The binder covers a surface of a HicB family protein from Devosiaceae where exposed strands lie beside a helical face, with loops and charged side chains around the margins. The binder is a nanobody, numbered sequentially along its chain.

Target sequence: MDSYLARFQPDGDGYLVTFPDIPEAITGGRTLSEALANAQDGLEVALLTYAGDGRPLPTPSPRPAEGGSFRRISVPAAIVAKLAFIDAFRASGMTQVALAAKLGKGETEVRRMLDPYHKTKLPTIEAGLRALGKRLVVRVEEAA

Starting nanobody: EVQLVESGGGLVQAGGSLRLSCVASGITLDDKVMAWYRQPPGNERDWVATIYRGYTRYADSVKGRFTVSRDNAKNTLYLQMNSLEPEDTATYYCWDTSRNIWGQGTLVTVSS

The predicted pose of the binder on its target:
């Protein structure tokens, strides 16, 4: 889940941006460039807020058959990996104490791994996913 | 330095009303995406409302009862809360979504 659909509606010389899968998230810009930048920032912030609130991340919808007003907005890969770990932990039913024991880490370190706003290094995220029975797969694709 | 300061919280009877204020300094609110969130005691933080220019969105639990607005001349965001229920008891935070800046919160307690 590395991108979400965003609707760009004309609003004067700029755009109003909404996310079909994320009702909390509205933004926009006075130019397309500004609206795109704000959409990327707003998406990241919204997803971190879901994680911080203990809510499952919204499932991205496929692109509607109707085109023209929609764009897919990418989430930075580091954020995707962090959120995937937090989501996997919460779905597992494992306690923080149990995960700490399995990783050989202190409980404070695990609390930081699960804090959406704490930057966690990729090897640490991968170890956490592995302890949860998950494998991190990274692909590089052509930019659209 | 950017600061957000909430006020207007207090104790209120069920069915009552309160208006919360969030005064910003160091930033102009007029084109910012601003939000209200709340954290009930012992629970996780919940989204309440978002405002961008003249556009608003509300959580289902508050639709029709709460109204978010802003006064650009006073650089202040408001949350008008009507028909309050005990389940609305929480610390209410305003938030600048673009800068990930939170206020310190104002407590609202709704008694039955």
């Amino acid at each position: 889940m590395d991108s979400y659909l965003a609707r760009f509606q004309p609003d004067g010389d700029g755009y109003l941006v909404t996310f079909p899968d994320i009702p909390e998230a509205i933004t926009g810009g006075r130019t397309l460039s500004e609206a795109l930048a704000n959409a990327q920032d707003g998406l990241e912030v919204a997803l971190l807020t879901y994680a911080g609130d203990g809510r499952p991340l919204p499932t991205p919808s496929p692109r509607p058959a109707e085109g023209g007003s929609f764009r897919r907005i990418s989430v930075p890969a580091a954020i995707v990996a962090k959120l995937a770990f937090i989501d996997a932990f919460r779905a597992s039913g494992m306690t923080q104490v149990a995960l700490a024991a399995k990783l050989g880490k202190g409980e404070t370190e695990v609390r930081r791994m699960l804090d959406p706003y704490h930057k966690t290094k990729l090897p640490t995220i991968e170890a956490g996913l592995r302890a949860l029975g998950k494998r991190l797969v990274v692909r590089v694709e052509e930019a659209a | 330095e950017v600061q957000l300061v909430e006020s207007g919280g207090g104790l209120v009877q069920a069915g009552g009303s309160l208006r919360l204020s969030c005064v910003a300094s160091g930033i102009t609110l007029d084109d910012k995406v601003m939000a209200w969130y709340r954290q009930p005691p012992g629970n996780e933080r919940d989204w309440v409302a978002t405002i961008y220019r003249g556009y608003t969105r509300y959580a289902d639990s508050v639709k029709g009862r709460f109204t978010v607005s802003r006064d650009n001349a006073k650089n202040t965001l408001y949350l008008q809360m009507n028909s309050l229920e005990p389940e609305d008891t929480a610390t209410y935070y305003c938030w600048d979504t673009s800068r990930n800046i939170w206020g310190q919160g104002t407590l609202v307690t709704v008694s039955s």

At the outset, the nanobody's CDR2 lies over the target's strand residues Leu16 and Ile26 to Gly28, while framework and CDR3 side chains meet the target's helical Val45, Thr49 and Asp53. All structures and changes in binding described here are predicted, not measured. Each variant is built on, and compared with, the best design so far, called the incumbent.

## Tyr52Asp

Tyr52Asp comes out far behind in the prediction. The CDR2 tyrosine rests against the target's Leu16, Ile26, Thr27 and Gly28, whereas the aspartate variant cannot be placed reliably. A short, charged side chain is probably a poor substitute for a ring covering this largely nonpolar patch.

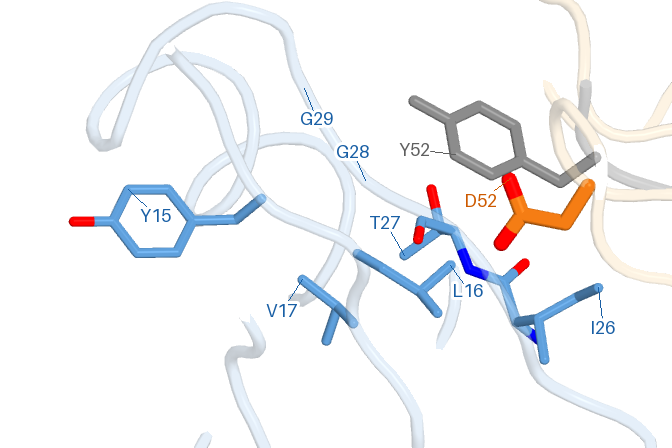
Tyr52Asp laid onto the incumbent's pose near target Leu16, Ile26, Thr27 and Gly28, with the old side chain gray, the new one orange and target residues blue. These views use one predicted model apiece and draw its polar contacts as dashes; some don't hold up in repeat predictions, and the text doesn't count them.

## Thr97Val

Thr97Val is a better predicted binder and becomes the incumbent. This CDR3 position only grazes the target's Val45, before and after. Exchanging a hydroxyl for a methyl might suit that neighbor in the present setting, but the contacts do not explain the gain.

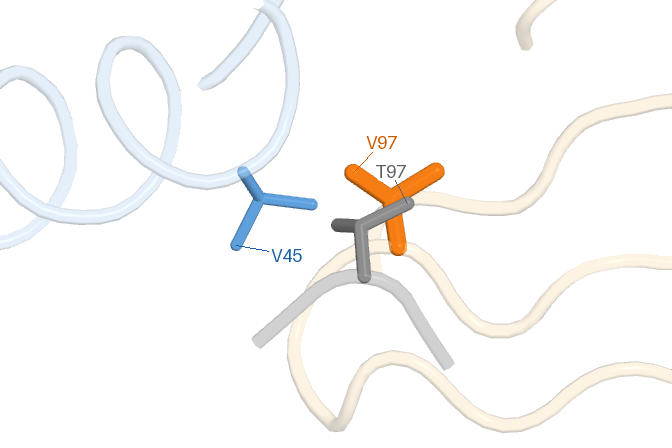
Thr97Val beside target Val45.

## Thr50Asn

With Thr50Asn, predicted binding is much weaker. The CDR2 threonine hydrogen-bonds to the backbone of target Glu24 and leans on Ile26; the variant has no dependable binding mode. Asparagine can also form hydrogen bonds, so the site seems to need threonine's compact shape as well as its polarity.

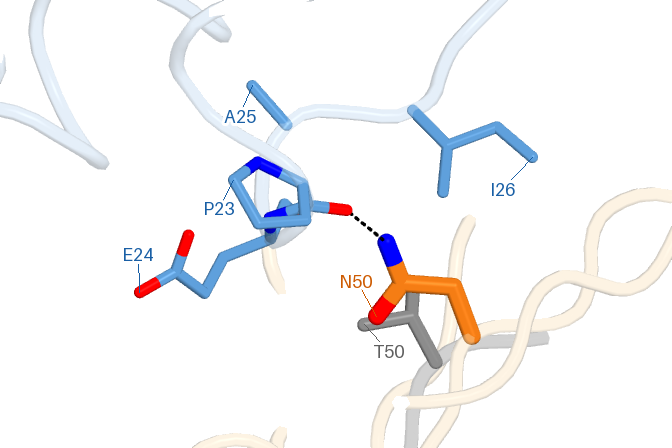
Thr50Asn with target Pro23, Glu24, Ala25 and Ile26.

## Tyr52Gly

Tyr52Gly is predicted to be severely damaging. The side chain spanning target Leu16 and Ile26 to Gly28 is gone, and no convincing complex emerges. Glycine brings no charge, which suggests that losing the ring is enough to cause trouble, although added backbone flexibility may contribute.

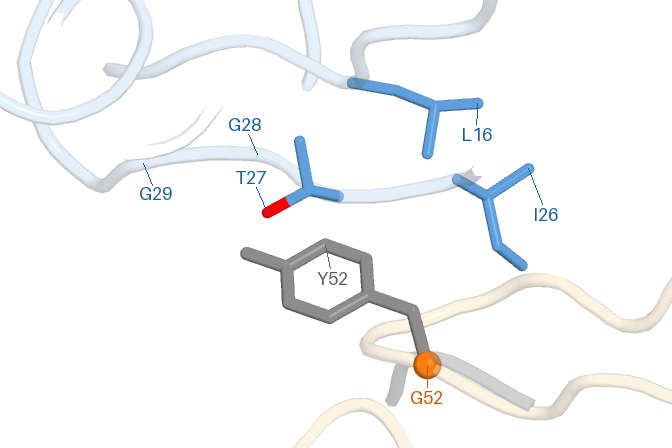
Tyr52Gly superimposed on the incumbent's pose, with target Leu16, Ile26, Thr27 and Gly28.

## Arg57Gln

Arg57Gln improves predicted binding and is carried forward. In the incumbent, this CDR2 arginine lies against target Thr18 and Ile26 without forming a salt bridge. Glutamine keeps only the Ile26 contact. A shorter, neutral side chain may cover the isoleucine without the cost of holding an unpaired charge beside it.

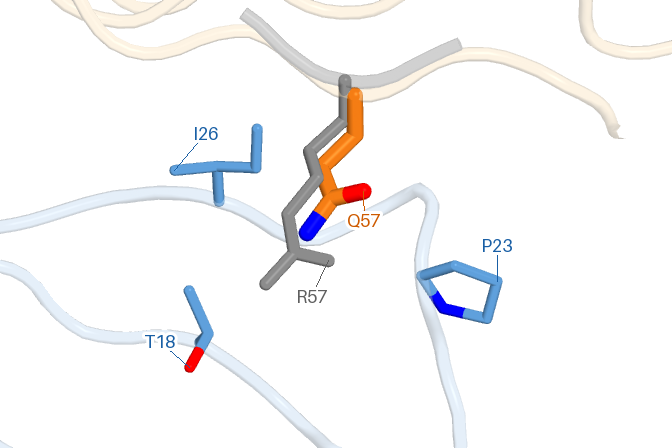
Arg57Gln with target Thr18, Pro23 and Ile26.

## Val97Thr/Ser98Arg/Asn100Gly

The CDR3 combination Val97Thr/Ser98Arg/Asn100Gly is a poorer predicted binder and is set aside. Arg98 gains a salt bridge to target Asp41 and a hydrogen bond to Asn38, where serine had no lasting contact. Position 97 still skims target Val45, and position 100 loses its faint contact with Tyr117.

Elsewhere, the binder's Thr50 gains packing against Glu24, and its Trp95 trades Val45 for Tyr117. No single change can be blamed, but new polar bonds evidently do not guarantee a better prediction.

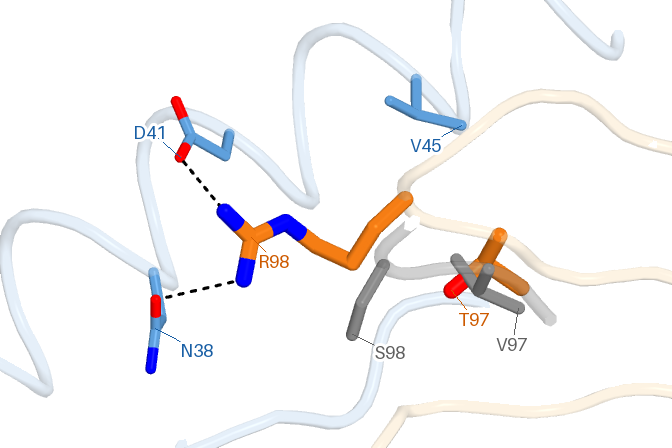
Ser98Arg and Val97Thr with target Asn38, Asp41 and Val45.

## Val33Ser/Trp95Phe/Asn100Gly

Val33Ser/Trp95Phe/Asn100Gly comes out ahead in the prediction, and all three changes enter the incumbent. In CDR1, Ser33 keeps valine's contact with target Thr27 and adds a hydrogen bond to the backbone of Ile26. In CDR3, Phe95 holds on to target Val45 but gives up Thr49, while Gly100 lightly brushes Val45 and Tyr117.

The framework responds too: Tyr37 leaves target Thr49, and Trp102 settles against Thr49 and Tyr117, hydrogen-bonding to the latter. Smaller CDR3 side chains may make room for this tryptophan, but the credit belongs to the set.

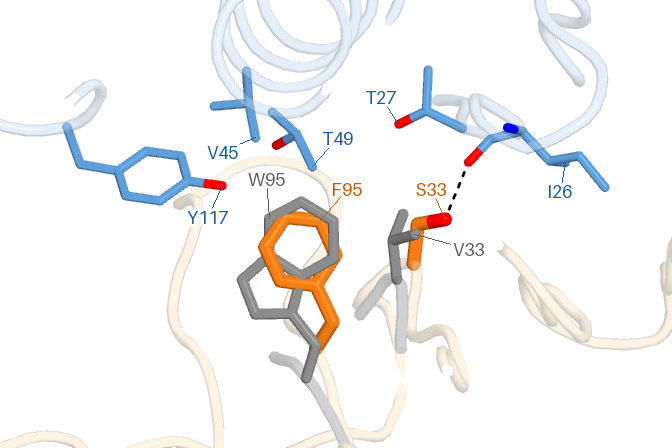
Trp95Phe and Val33Ser with target Ile26, Thr27, Val45, Thr49 and Tyr117.

## Arg53Asp

Predicted binding is reduced by Arg53Asp, so the arginine stays. This CDR2 residue forms a salt bridge with target Asp11, and aspartate instead puts two negative charges close together. Turning attraction into repulsion is the likely cause, even though the binder's Tyr37 regains target Thr49.

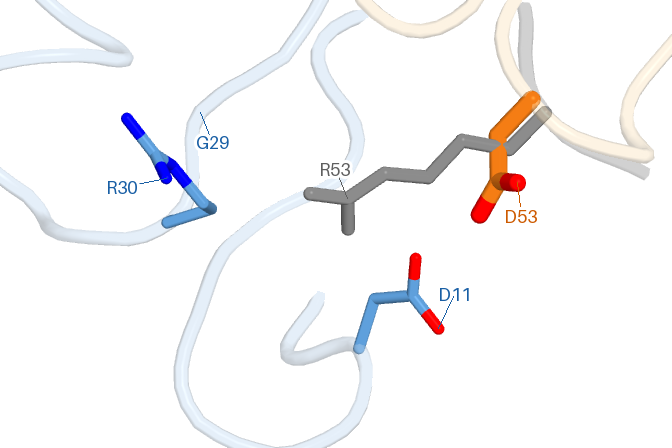
Arg53Asp with target Asp11, Gly29 and Arg30.

## Asp31Ala

Asp31Ala leaves predicted binding essentially unchanged and is not adopted. The CDR1 aspartate forms a salt bridge with target Arg30 in the starting design, but in the incumbent it is only in marginal contact, as is alanine. The binder's Arg53 now sits near the like-charged Arg30, with no apparent net cost.

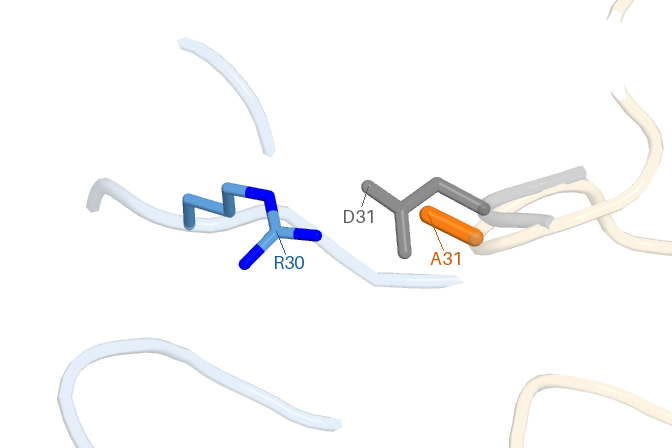
Asp31Ala beside target Arg30.

## Tyr55Trp

Tyr55Trp is predicted to be tolerated, with no real gain, so the incumbent stands. The CDR2 tyrosine lies against target Leu16. Tryptophan keeps that contact and adds packing and a hydrogen bond with Asp11. The site seems to have room for a larger ring without rewarding it.

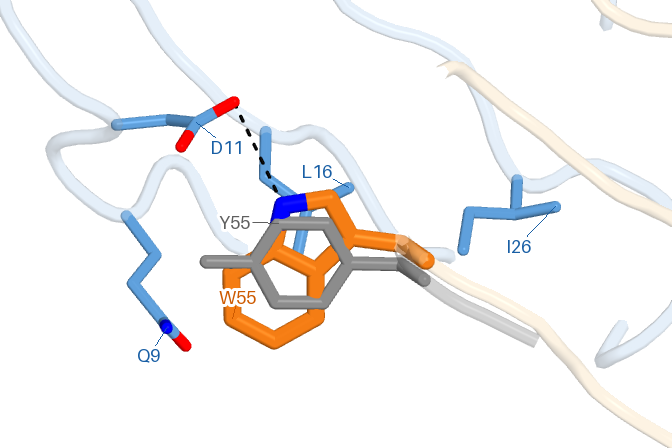
Tyr55Trp with target Gln9, Asp11, Leu16 and Ile26.

## Thr50Arg/Val97Thr/Gly100Tyr

Thr50Arg/Val97Thr/Gly100Tyr is a far poorer predicted binder. In the incumbent, Thr50 bonds to the target's Glu24 backbone and nestles against Glu24 and Ile26, while Val97 and Gly100 make only glancing contacts. The variant yields no trustworthy pose. Given the asparagine result, a long arginine at position 50 is a natural suspect, but the bulk of Tyr100 could also matter.

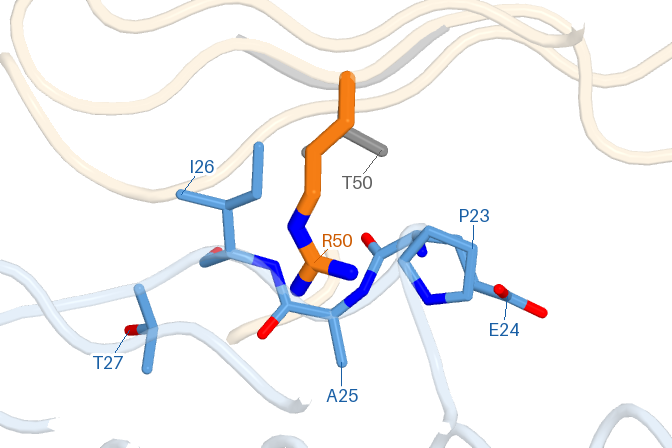
Thr50Arg laid onto the incumbent's pose, with target Pro23 through Thr27.

## Val97Thr

Val97Thr alone gives stronger predicted binding and becomes the incumbent, restoring the starting residue. Valine grazes target Glu24, Ala25, Ile26, Gly42 and Val45; threonine grazes Asp41, Gly42 and Val45. The binder's Tyr37 recovers target Thr49, and its Phe95 gains Tyr117.

The opposite change was favored earlier, before positions 33, 57, 95 and 100 were altered. The preference here therefore seems to depend on the surrounding residues, so an early choice can be worth retesting.

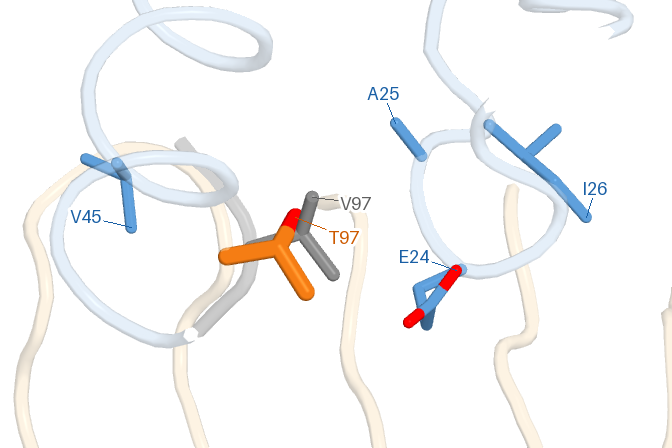
Val97Thr with target Glu24, Ala25, Ile26 and Val45.

## Tyr55His

Tyr55His comes out about level in the prediction, and tyrosine is retained. In this incumbent, the tyrosine hydrogen-bonds to target Asp11 and lies against Asp11 and Leu16. Histidine does the same. Together with tryptophan, this suggests that various rings bearing a hydrogen-bond donor can serve.

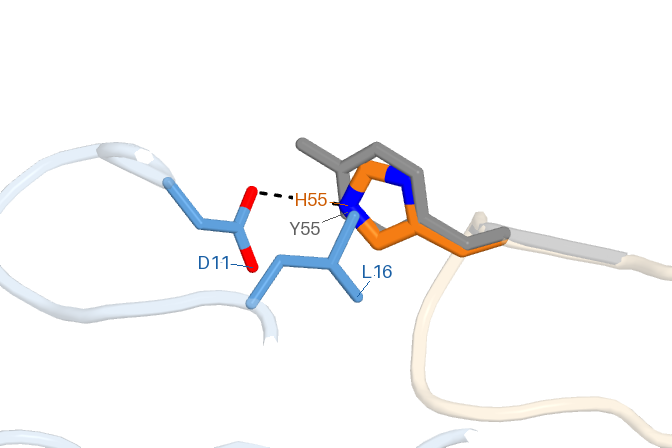
Tyr55His with target Asp11 and Leu16.

## Ser33Gln/Tyr55Trp/Thr56Met

Ser33Gln/Tyr55Trp/Thr56Met greatly reduces predicted binding. Gln33 preserves the bond to the target's Ile26 backbone and adds packing there. Trp55 keeps target Leu16 but loses Asp11, and Met56 drops threonine's slight contact with Ile26. The binder's Gln57 gains a bond to the backbone of target Pro23.

Tyr55Trp was tolerated alone in an earlier incumbent, which points toward the other changes or their combination. Larger side chains might displace CDR2, though the contacts hardly account for so large a loss.

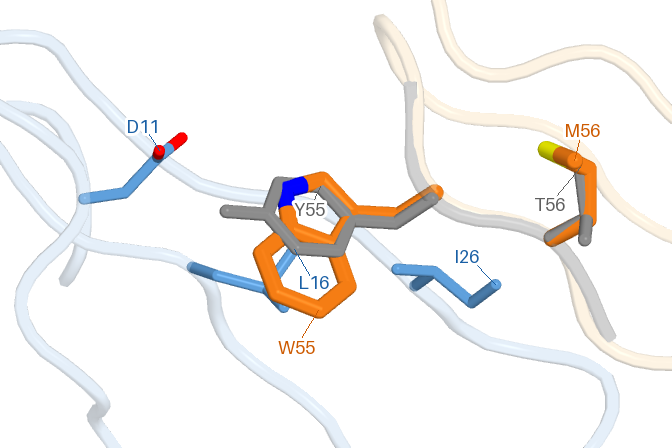
Tyr55Trp and Thr56Met with target Asp11, Leu16 and Ile26.

## Tyr52Lys

Tyr52Lys falls far behind in the prediction. Here the tyrosine covers target Leu16 and Ile26 to Gly28 and also hydrogen-bonds to the Gly29 backbone. With lysine, the binder finds no reliable placement. Negative, positive and absent side chains all fare badly, suggesting that the patch needs a broad, flat ring.

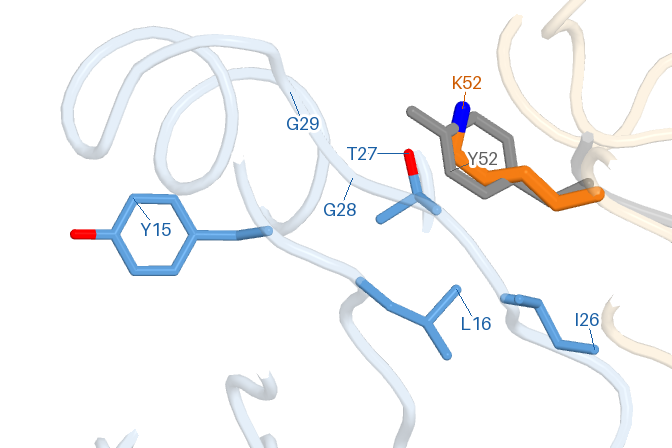
Tyr52Lys superimposed on the incumbent's pose, with target Leu16 and Ile26 through Gly29.

## The resulting design

The best design overall carries Val33Ser/Arg57Gln/Trp95Phe/Asn100Gly. It is a far better predicted binder than the starting nanobody, and its interface is modelled with confidence.

Final nanobody: EVQLVESGGGLVQAGGSLRLSCVASGITLDDKSMAWYRQPPGNERDWVATIYRGYTQYADSVKGRFTVSRDNAKNTLYLQMNSLEPEDTATYYCFDTSRGIWGQGTLVTVSS

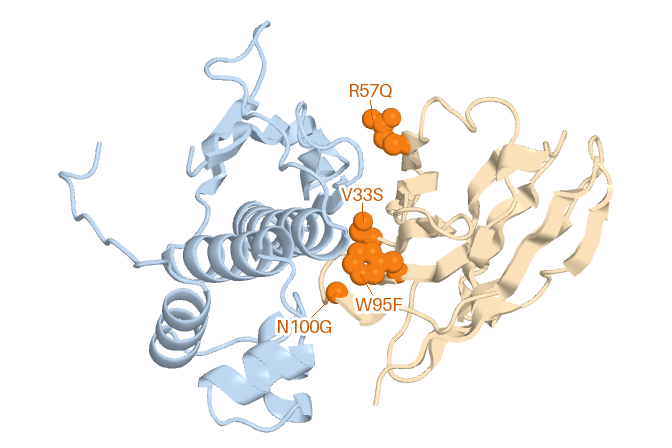
The final complex, with the target pale blue, the binder pale orange and side chains that differ from the start as orange spheres.

## What this target wants

On the target's strands, the predictions favor the binder's Tyr52 spread over Leu16 and Ile26 to Gly28, and a compact Thr50 bonded to the Glu24 backbone. Near target Asp11, they favor a positive charge at binder position 53 and accept tyrosine, histidine or tryptophan at 55. Beside target Ile26, neutral Gln57 is preferred to arginine.

Over target Val45, Thr49 and Tyr117, the favored arrangement uses the binder's aromatic Tyr37, Phe95 and Trp102, accompanied by small residues at 33 and 100, although none of these is individually shown to be necessary. Thr97 suits this setting better than valine. The binder's Arg45 pairs with target Asp53 and its Trp47 covers Pro23 and Glu24, but neither is varied.

The predictions argue against removing the ring at 52, replacing Thr50 with a longer side chain, placing an acid at 53, or enlarging 33, 55 and 56 together. They also caution against judging a change by its added contacts alone.